The starting design was a 126-residue nanobody modelled against a sugar metabolism cluster protein from Halobacteria, whose sequence here may represent a single domain.

Target sequence: MGSTVIYEDEDTFDDGSRYEMIATGVPKSDDYPEGVKYRFQYMAEDGRTLLRFDNFPDHPNVDRHHYHTPDGVYDDIEYTGLKAHIQEFHTEMDDRRKR

Starting design: QVQLVESGGGLVQAGGSLRLSCAASGRIPGGKAMGWYRQAPGKQRELVAAITSVGRTEYGDFVKGRFTISRGNAKNTVYLQMNSLSVEDTAVYYCAALFVLLLGGPFVIDDDDNYWGQGTQVTVSS

Computed backbone of the complex, before any changes:
């Protein structure tokens, strides 16, 4: 299989919201052409998704790299590398927390 | 601008102990791990210990079980418990926020975009 966790991060904020981030190295395939599978999720205290970046292949009407908000699923996001994608998630989460 | 502030350095006799503390002034952006580096005069800065937000740790080879890194409750604070100190441990110790990848073994630490404290002197006398 060759699947290995390559990144983990989590935290809980004072208002009870939290994020969980994981990236896994996987064999390159049509589903994972970069060899990375990831799910970065920011959630309300009750577990409702406020923001999620992922590249899971279960949304055939959006591109491989996409994000979720309470309003829907969008693919106007670009994957330029794992480090940059991690940083972009933190930036977008932090911006939403200021709203 | 996040600032890292070290404390707990000082003079100690060989065989003694010190506990270093580092506090960040706010949330460290980018999901960084925290850790400690040290630099003795004329030597390269070297990793002492690092700890991720999920509690995974790595130590420099010279530590040999003598030091323990831990996080405080707020995850903006990191501690380094230093036991069985010898004169070779004399150095400036720097707190750092580090981008870290896991490879099932040693941490891969990115050299760019790290945050550094000003350093605290540890001096071990014989």
């Amino acid at each position: 299989m060759g699947s290995t966790v390559i990144y983990e991060d989590e935290d809980t904020f004072d208002d009870g919201s939290r994020y969980e981030m994981i990236a896994t190295g996987v064999p390159k395939s049509d589903d994972y052409p970069e060899g990375v599978k990831y799910r970065f999720q920011y959630m309300a205290e009750d577990g409702r998704t406020l923001l999620r970046f992922d590249n899971f292949p279960d949304h055939p009407n959006v591109d491989r790299h996409h994000y979720h908000t309470p309003d829907g699923v969008y693919d106007d996001i670009e994957y330029t590398g794992l480090k940059a994608h991690i940083q972009e998630f933190h930036t977008e989460m932090d911006d939403r927390r200021k709203r | 601008q996040v600032q890292l502030v070290e404390s707990g350095g000082g003079l100690v006799q060989a065989g003694g102990s010190l506990r270093l503390s580092c506090a960040a002034s706010g949330r460290i952006p980018g999901g960084k791990a925290m850790g400690w580096y040290r630099q003795a005069p004329g030597k390269q800065r070297e990793l002492v210990a690092a700890i991720t937000s999920v509690g995974r740790t790595e130590y420099g080879d010279f530590v040999k079980g003598r030091f323990t890194i831990s996080r405080g409750n707020a995850k903006n604070t990191v501690y380094l418990q230093m036991n069985s100190l010898s004169v070779e441990d004399t150095a400036v110790y720097y707190c750092a926020a580090l981008f870290v990848l896991l490879l099932g073994g040693p941490f891969v630490i990115d050299d760019d975009d790290n945050y550094w404290g000003q350093g605290t002197q540890v001096t071990v006398s014989s």

All structures and binding outcomes described here were computed rather than measured. Residues are numbered sequentially along each chain, not by an antibody scheme.

The nanobody sat across a strand and a helix of the target. From CDR2, Ser53, Val54 and Arg56 met the target's acidic strand residues Glu8, Asp9 and Glu10. In CDR3, Leu102 paired its backbone with target Ile6, Leu101 rested on target Tyr7, Phe99 lay against target Tyr7, Lys83 and Ile86, and Asp110 and Asp113 formed salt bridges with that lysine. In CDR1, Arg27 reached target Phe13, His90 and Asp94, while the Gly31 backbone hydrogen-bonded to target Tyr7 and His90. Each trial made one or two swaps in the best design so far, called the parent.

In trial 1, p.Leu103Glu left predicted engagement comparable to that of the parent, which was retained. This CDR3 leucine had no stable contact, and glutamate only grazed target Val5 and Ile6. Binder Phe99 lost contact with target Tyr7 at no evident cost.

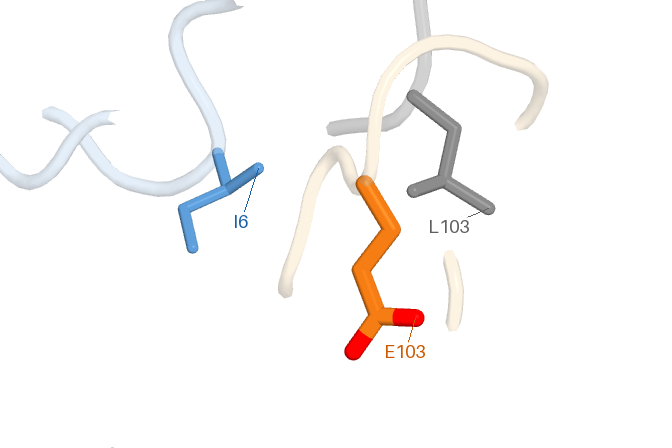
The p.Leu103Glu swap beside target Ile6, with the old side chain gray, the new one orange and the target blue. Dashes in these pictures mark polar contacts in a single prediction; only those that persist from model to model count as bonds in the text.

The predicted outcome of p.Leu102Asp + p.Asp110Ala in trial 2 was a large loss. Leu102 had lain against target Ile6, and Asp110 had paired with target Lys83, but the variant could not be placed reliably. A charge at a nonpolar contact and a missing salt bridge were both plausible causes, which this trial could not separate.

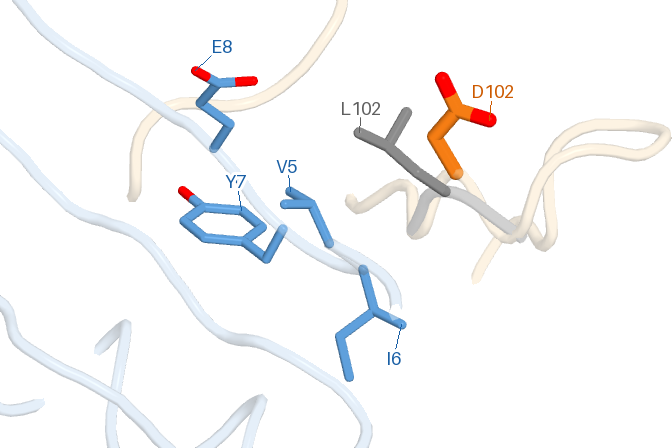
The p.Leu102Asp swap with target Val5, Ile6, Tyr7 and Glu8.

In the model for trial 3, p.Gly30Ala appeared to weaken binding. The CDR1 glycine had skimmed target Tyr7, Ile86 and His90, whereas alanine settled against that histidine. This closer contact did not explain the decline.

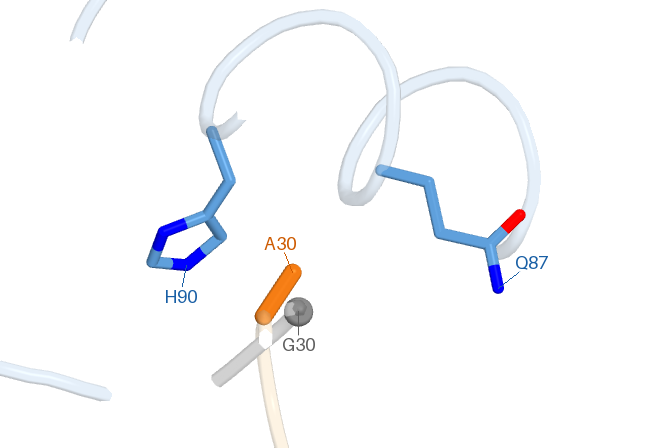
The p.Gly30Ala swap with target Gln87 and His90.

In trial 4, p.Val54Glu sharply reduced predicted engagement. Valine had rested across target Glu8, Asp9 and Glu10, and no dependable complex emerged with glutamate. Those three acidic residues probably repelled the added carboxylate.

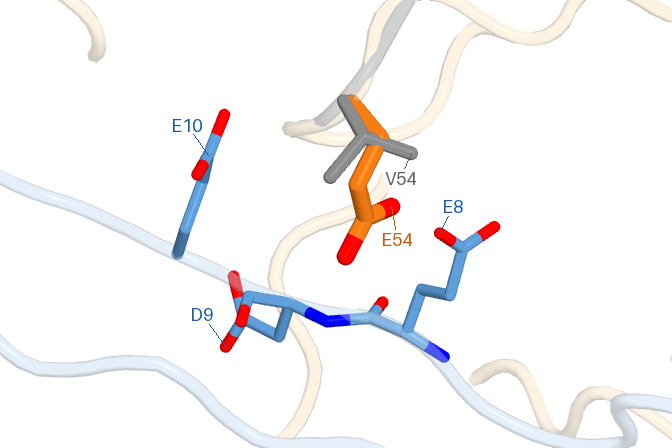
The p.Val54Glu variant laid onto the parent's pose, with target Glu8, Asp9 and Glu10.

The computed outcome of p.Gly31His in trial 5 was a loss. Glycine's backbone bonds to target Tyr7 and His90 gave way to faint contact with target Lys83 and Gln87, and binder Asp110 no longer pressed against that lysine. Binder Pro29 now met target His90, and binder Lys32 reached target Asp9 and Asp11, suggesting that the bulky ring had shifted CDR1.

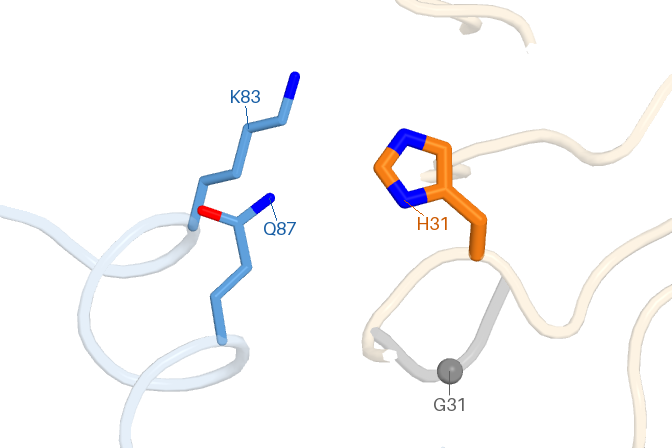
The p.Gly31His swap with target Lys83 and Gln87, the parent laid onto the new pose.

As modelled in trial 6, p.Gly30Gln + p.Ser53Asn made the nanobody a better binder, and both swaps were carried forward. Where glycine had made only glancing contact, Gln30 lay along target Gln87 and His90 and hydrogen-bonded to the histidine through its backbone, while binder Arg27 lost its own bond there. Asn53 kept serine's hydrogen bond to target Asp9 and nestled against it, but lacked the bond to the target Glu10 backbone. Fuller coverage of the helix may have helped, although neither swap was tested alone.

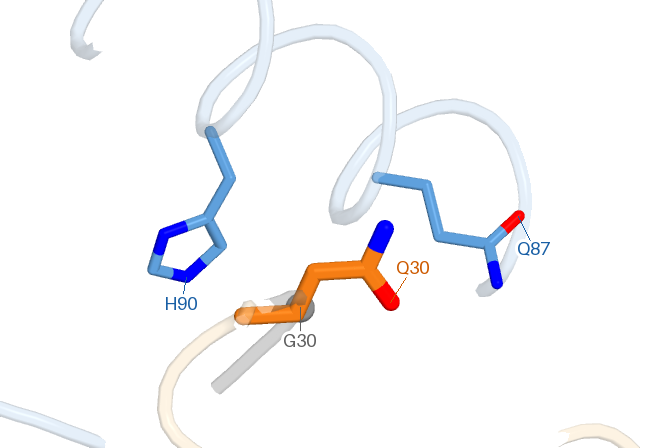
The p.Gly30Gln swap with target Gln87 and His90.

In trial 7, p.Gly104Asp had little effect on predicted engagement and was not kept. The CDR3 glycine had merely brushed target Thr4, and aspartate found no lasting partner. Binder Phe99 again parted from target Tyr7.

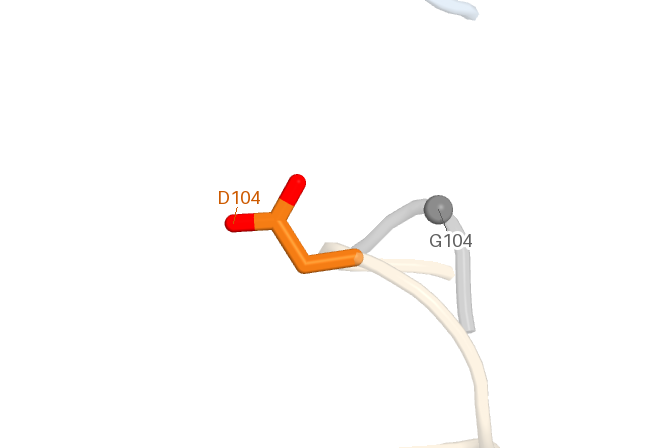
The p.Gly104Asp swap, with the parent laid onto the new pose and no target residue near enough to draw.

The predicted outcome of p.Gly31His, repeated on the current parent in trial 8, was a large loss. Glycine now sat lightly against target Tyr7, Asp9, Tyr19 and His90, and histidine yielded no reliable placement. There was probably little room for a ring between strand and helix.

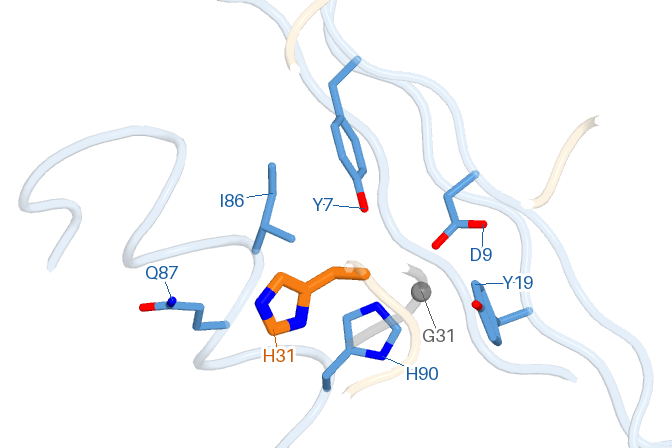
The p.Gly31His swap amid target Tyr7, Asp9, Tyr19, Ile86, Gln87 and His90.

In the model for trial 9, p.Leu103Asn appeared to strengthen binding, and the variant became the parent. Leucine had by now come to rest on target Ile6, whereas asparagine only grazed target Thr4. Binder Lys75 gained a hydrogen bond to the target Glu10 backbone, and binder Phe99 left target Tyr7. A small, neutral polar residue may have suited this margin, where glutamate had earlier made no difference, but the contacts gave no clear explanation.

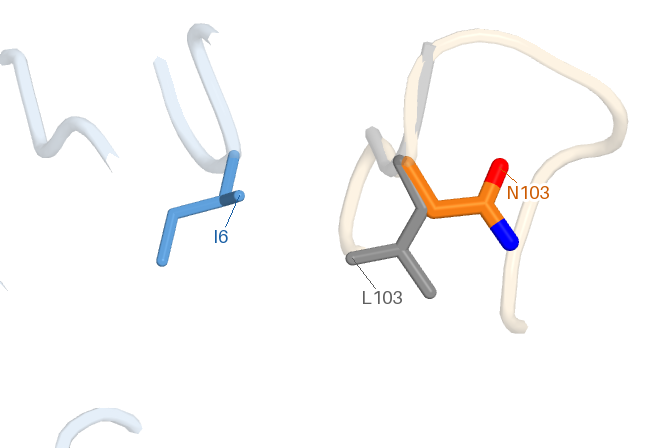
The p.Leu103Asn swap beside target Ile6.

In trial 10, p.Gly104Asp gave predicted engagement comparable to the new parent's and was set aside. Both glycine and aspartate scarcely reached target Thr4. A new salt bridge between binder Lys75 and target Glu10 brought no evident benefit.

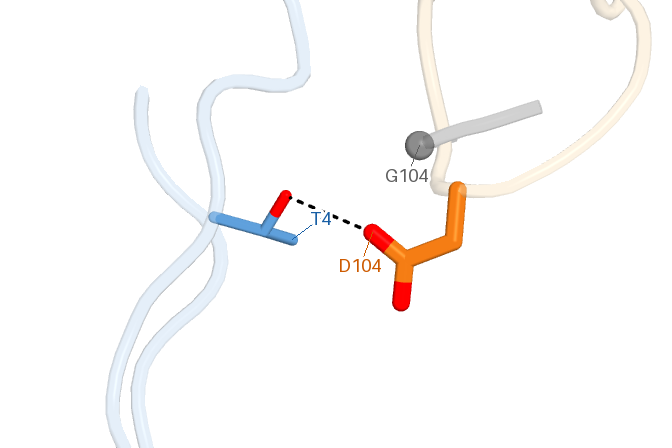
The p.Gly104Asp swap beside target Thr4.

The computed outcome of p.Phe99Thr in trial 11 was a severe loss. The ring had covered target Lys83 and Ile86, while threonine hardly reached the lysine. Also lost were binder Asp113's salt bridge to that lysine and binder Lys75's bond to target Glu10. A large nonpolar surface seemed necessary to seat CDR3 on the helix.

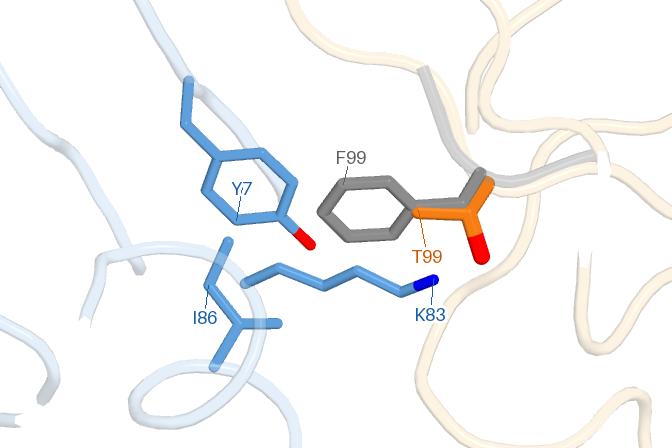
The p.Phe99Thr swap with target Tyr7, Lys83 and Ile86.

As modelled in trial 12, p.Asn53Tyr left the nanobody far worse at binding. In this parent, asparagine hydrogen-bonded to target Asp9 and the Glu10 backbone; tyrosine leaned on both residues without bonding to either. Binder Arg27 switched its salt bridge from target Asp11 to Asp94, and binder Gln30 and Lys75 lost hydrogen bonds, although the binder Asp112 backbone gained one to target Lys83. The site apparently preferred a compact hydrogen-bond donor.

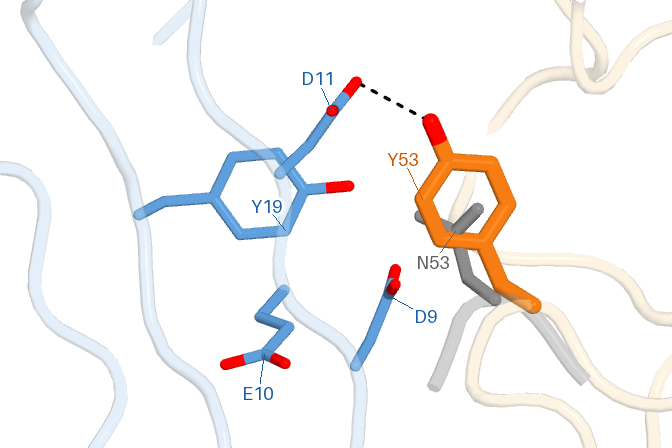
The p.Asn53Tyr swap with target Asp9, Glu10, Asp11 and Tyr19.

In trial 13, p.Gly31Ile + p.Leu102Asp greatly reduced predicted engagement. Gly31 had lain near target Asp9, Tyr19 and His90, and Leu102 against target Val5 and Ile6, but the variant had no trustworthy binding arrangement. Crowding at the first site, charge at the second, or both could have been responsible.

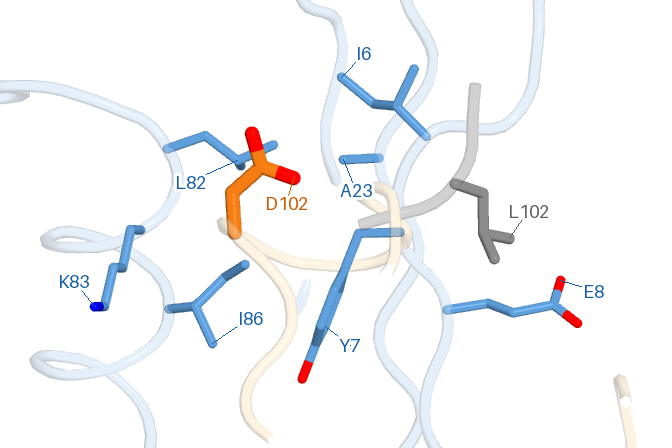
The p.Leu102Asp swap, with the variant laid onto the parent's pose among target residues including Ile6, Tyr7 and Glu8.

The predicted outcome of p.Pro106Glu in trial 14 was an improvement, and the swap was kept. Neither residue at this CDR3 position held a contact with the target, and binder Lys75 lost its bond to target Glu10. The contacts therefore did not explain the gain, though replacing proline might have relaxed the loop.

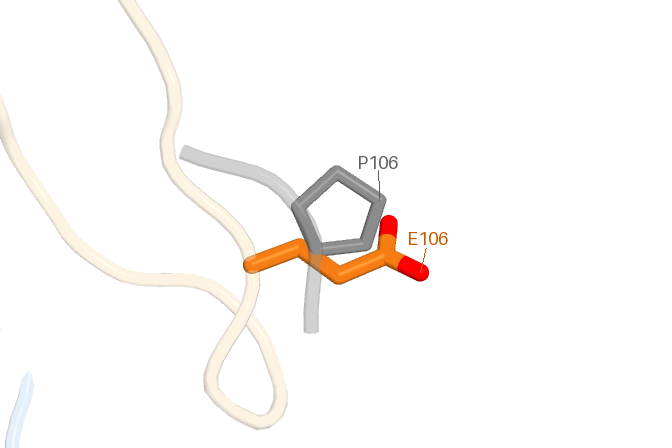
The p.Pro106Glu swap, with no target residue near enough to draw.

In the model for trial 15, p.Phe99Asp appeared to make binding much weaker. Phenylalanine had still covered target Lys83 and Ile86, and the variant could not be positioned with confidence. Although aspartate can pair with lysine, this result, like that for threonine, pointed to a need for nonpolar bulk.

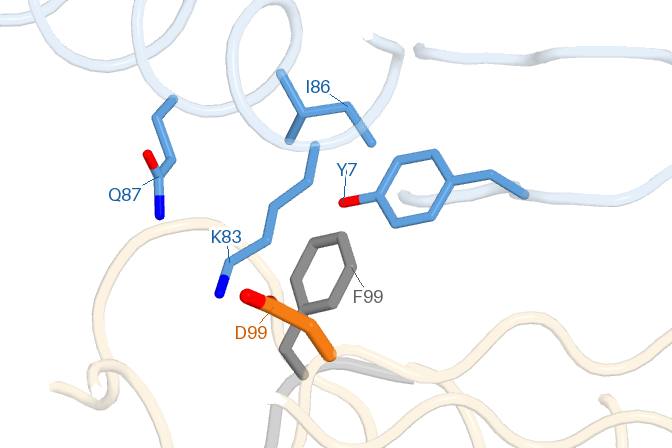
The p.Phe99Asp swap with target Tyr7, Lys83, Ile86 and Gln87.

In trial 16, p.Leu101Trp left predicted engagement about level with the parent's and was not adopted. Tryptophan kept leucine's contact with target Tyr7 and extended to target Leu82, Lys83 and Ile86. Binder Arg27, Phe99 and Leu102 also gained contacts with target Asp94, Tyr7 and Glu8, respectively. The site evidently had room for a larger side chain without rewarding it.

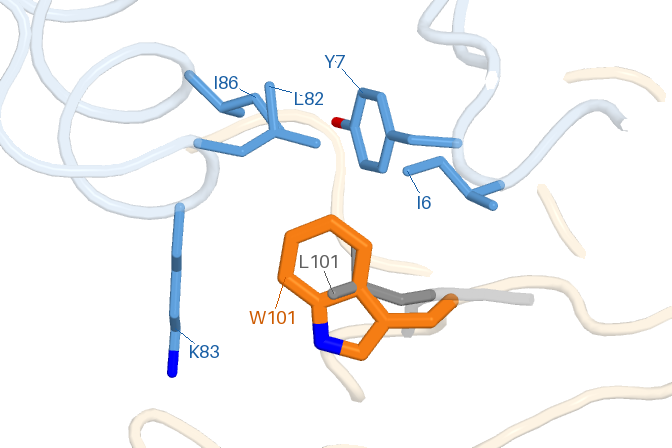
The p.Leu101Trp swap with target Ile6, Tyr7, Leu82, Lys83 and Ile86.

The computed outcome of p.Asp112Trp in trial 17 was a loss. Both residues at this CDR3 position only skirted target Lys83, so the contacts offered no explanation. Removing a negative charge near the lysine may have contributed.

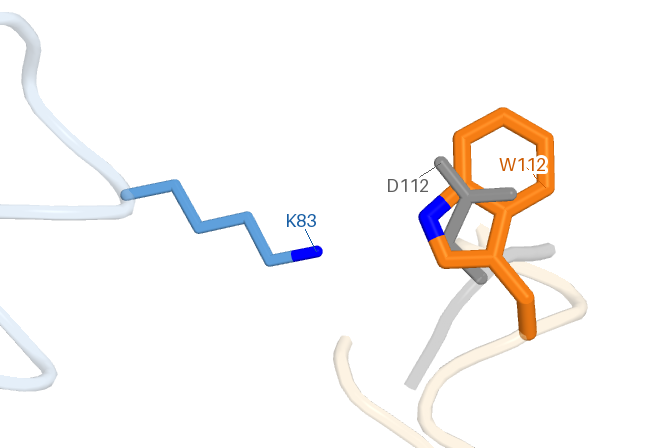
The p.Asp112Trp swap beside target Lys83.

The best design overall came from trial 14 and carried p.Gly30Gln + p.Ser53Asn + p.Leu103Asn + p.Pro106Glu. It was predicted to bind far better than the starting design, and its interface was modelled with confidence.

Final design: QVQLVESGGGLVQAGGSLRLSCAASGRIPQGKAMGWYRQAPGKQRELVAAITNVGRTEYGDFVKGRFTISRGNAKNTVYLQMNSLSVEDTAVYYCAALFVLLNGGEFVIDDDDNYWGQGTQVTVSS

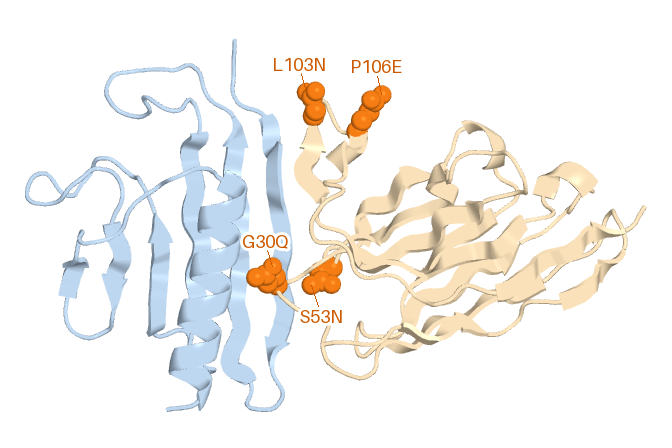
The final complex, with the target pale blue, the binder pale orange and the side chains that differ from the start as orange spheres.

Taken together, the predictions favored a binder that held both the strand and the helix. On the helix, this meant a large nonpolar residue, Phe99, against target Lys83 and Ile86, with acidic Asp110 and Asp113 pairing with the lysine. Binder Gln30 covered target Gln87 and His90, though its benefit was seen only together with Asn53. Along the strand, hydrophobic Leu101 and Leu102 covered target Val5 to Tyr7, while the target's Glu8 to Glu10 stretch took a small hydrogen-bond donor at binder position 53, uncharged Val54 and positive Arg56. Binder Arg27 extended the interface to target Asp11 and Phe13. At the binder's periphery, Asn103 and Glu106 were favored for reasons the contacts left unclear.

The predictions disfavored histidine in place of binder Gly31, alanine at 30, tyrosine at 53, an acid at 54, small polar or acidic residues at 99, and tryptophan at 112. Aspartate at 102 also fared poorly, although it was only tried alongside other swaps. Additional contacts alone did not ensure better predicted binding.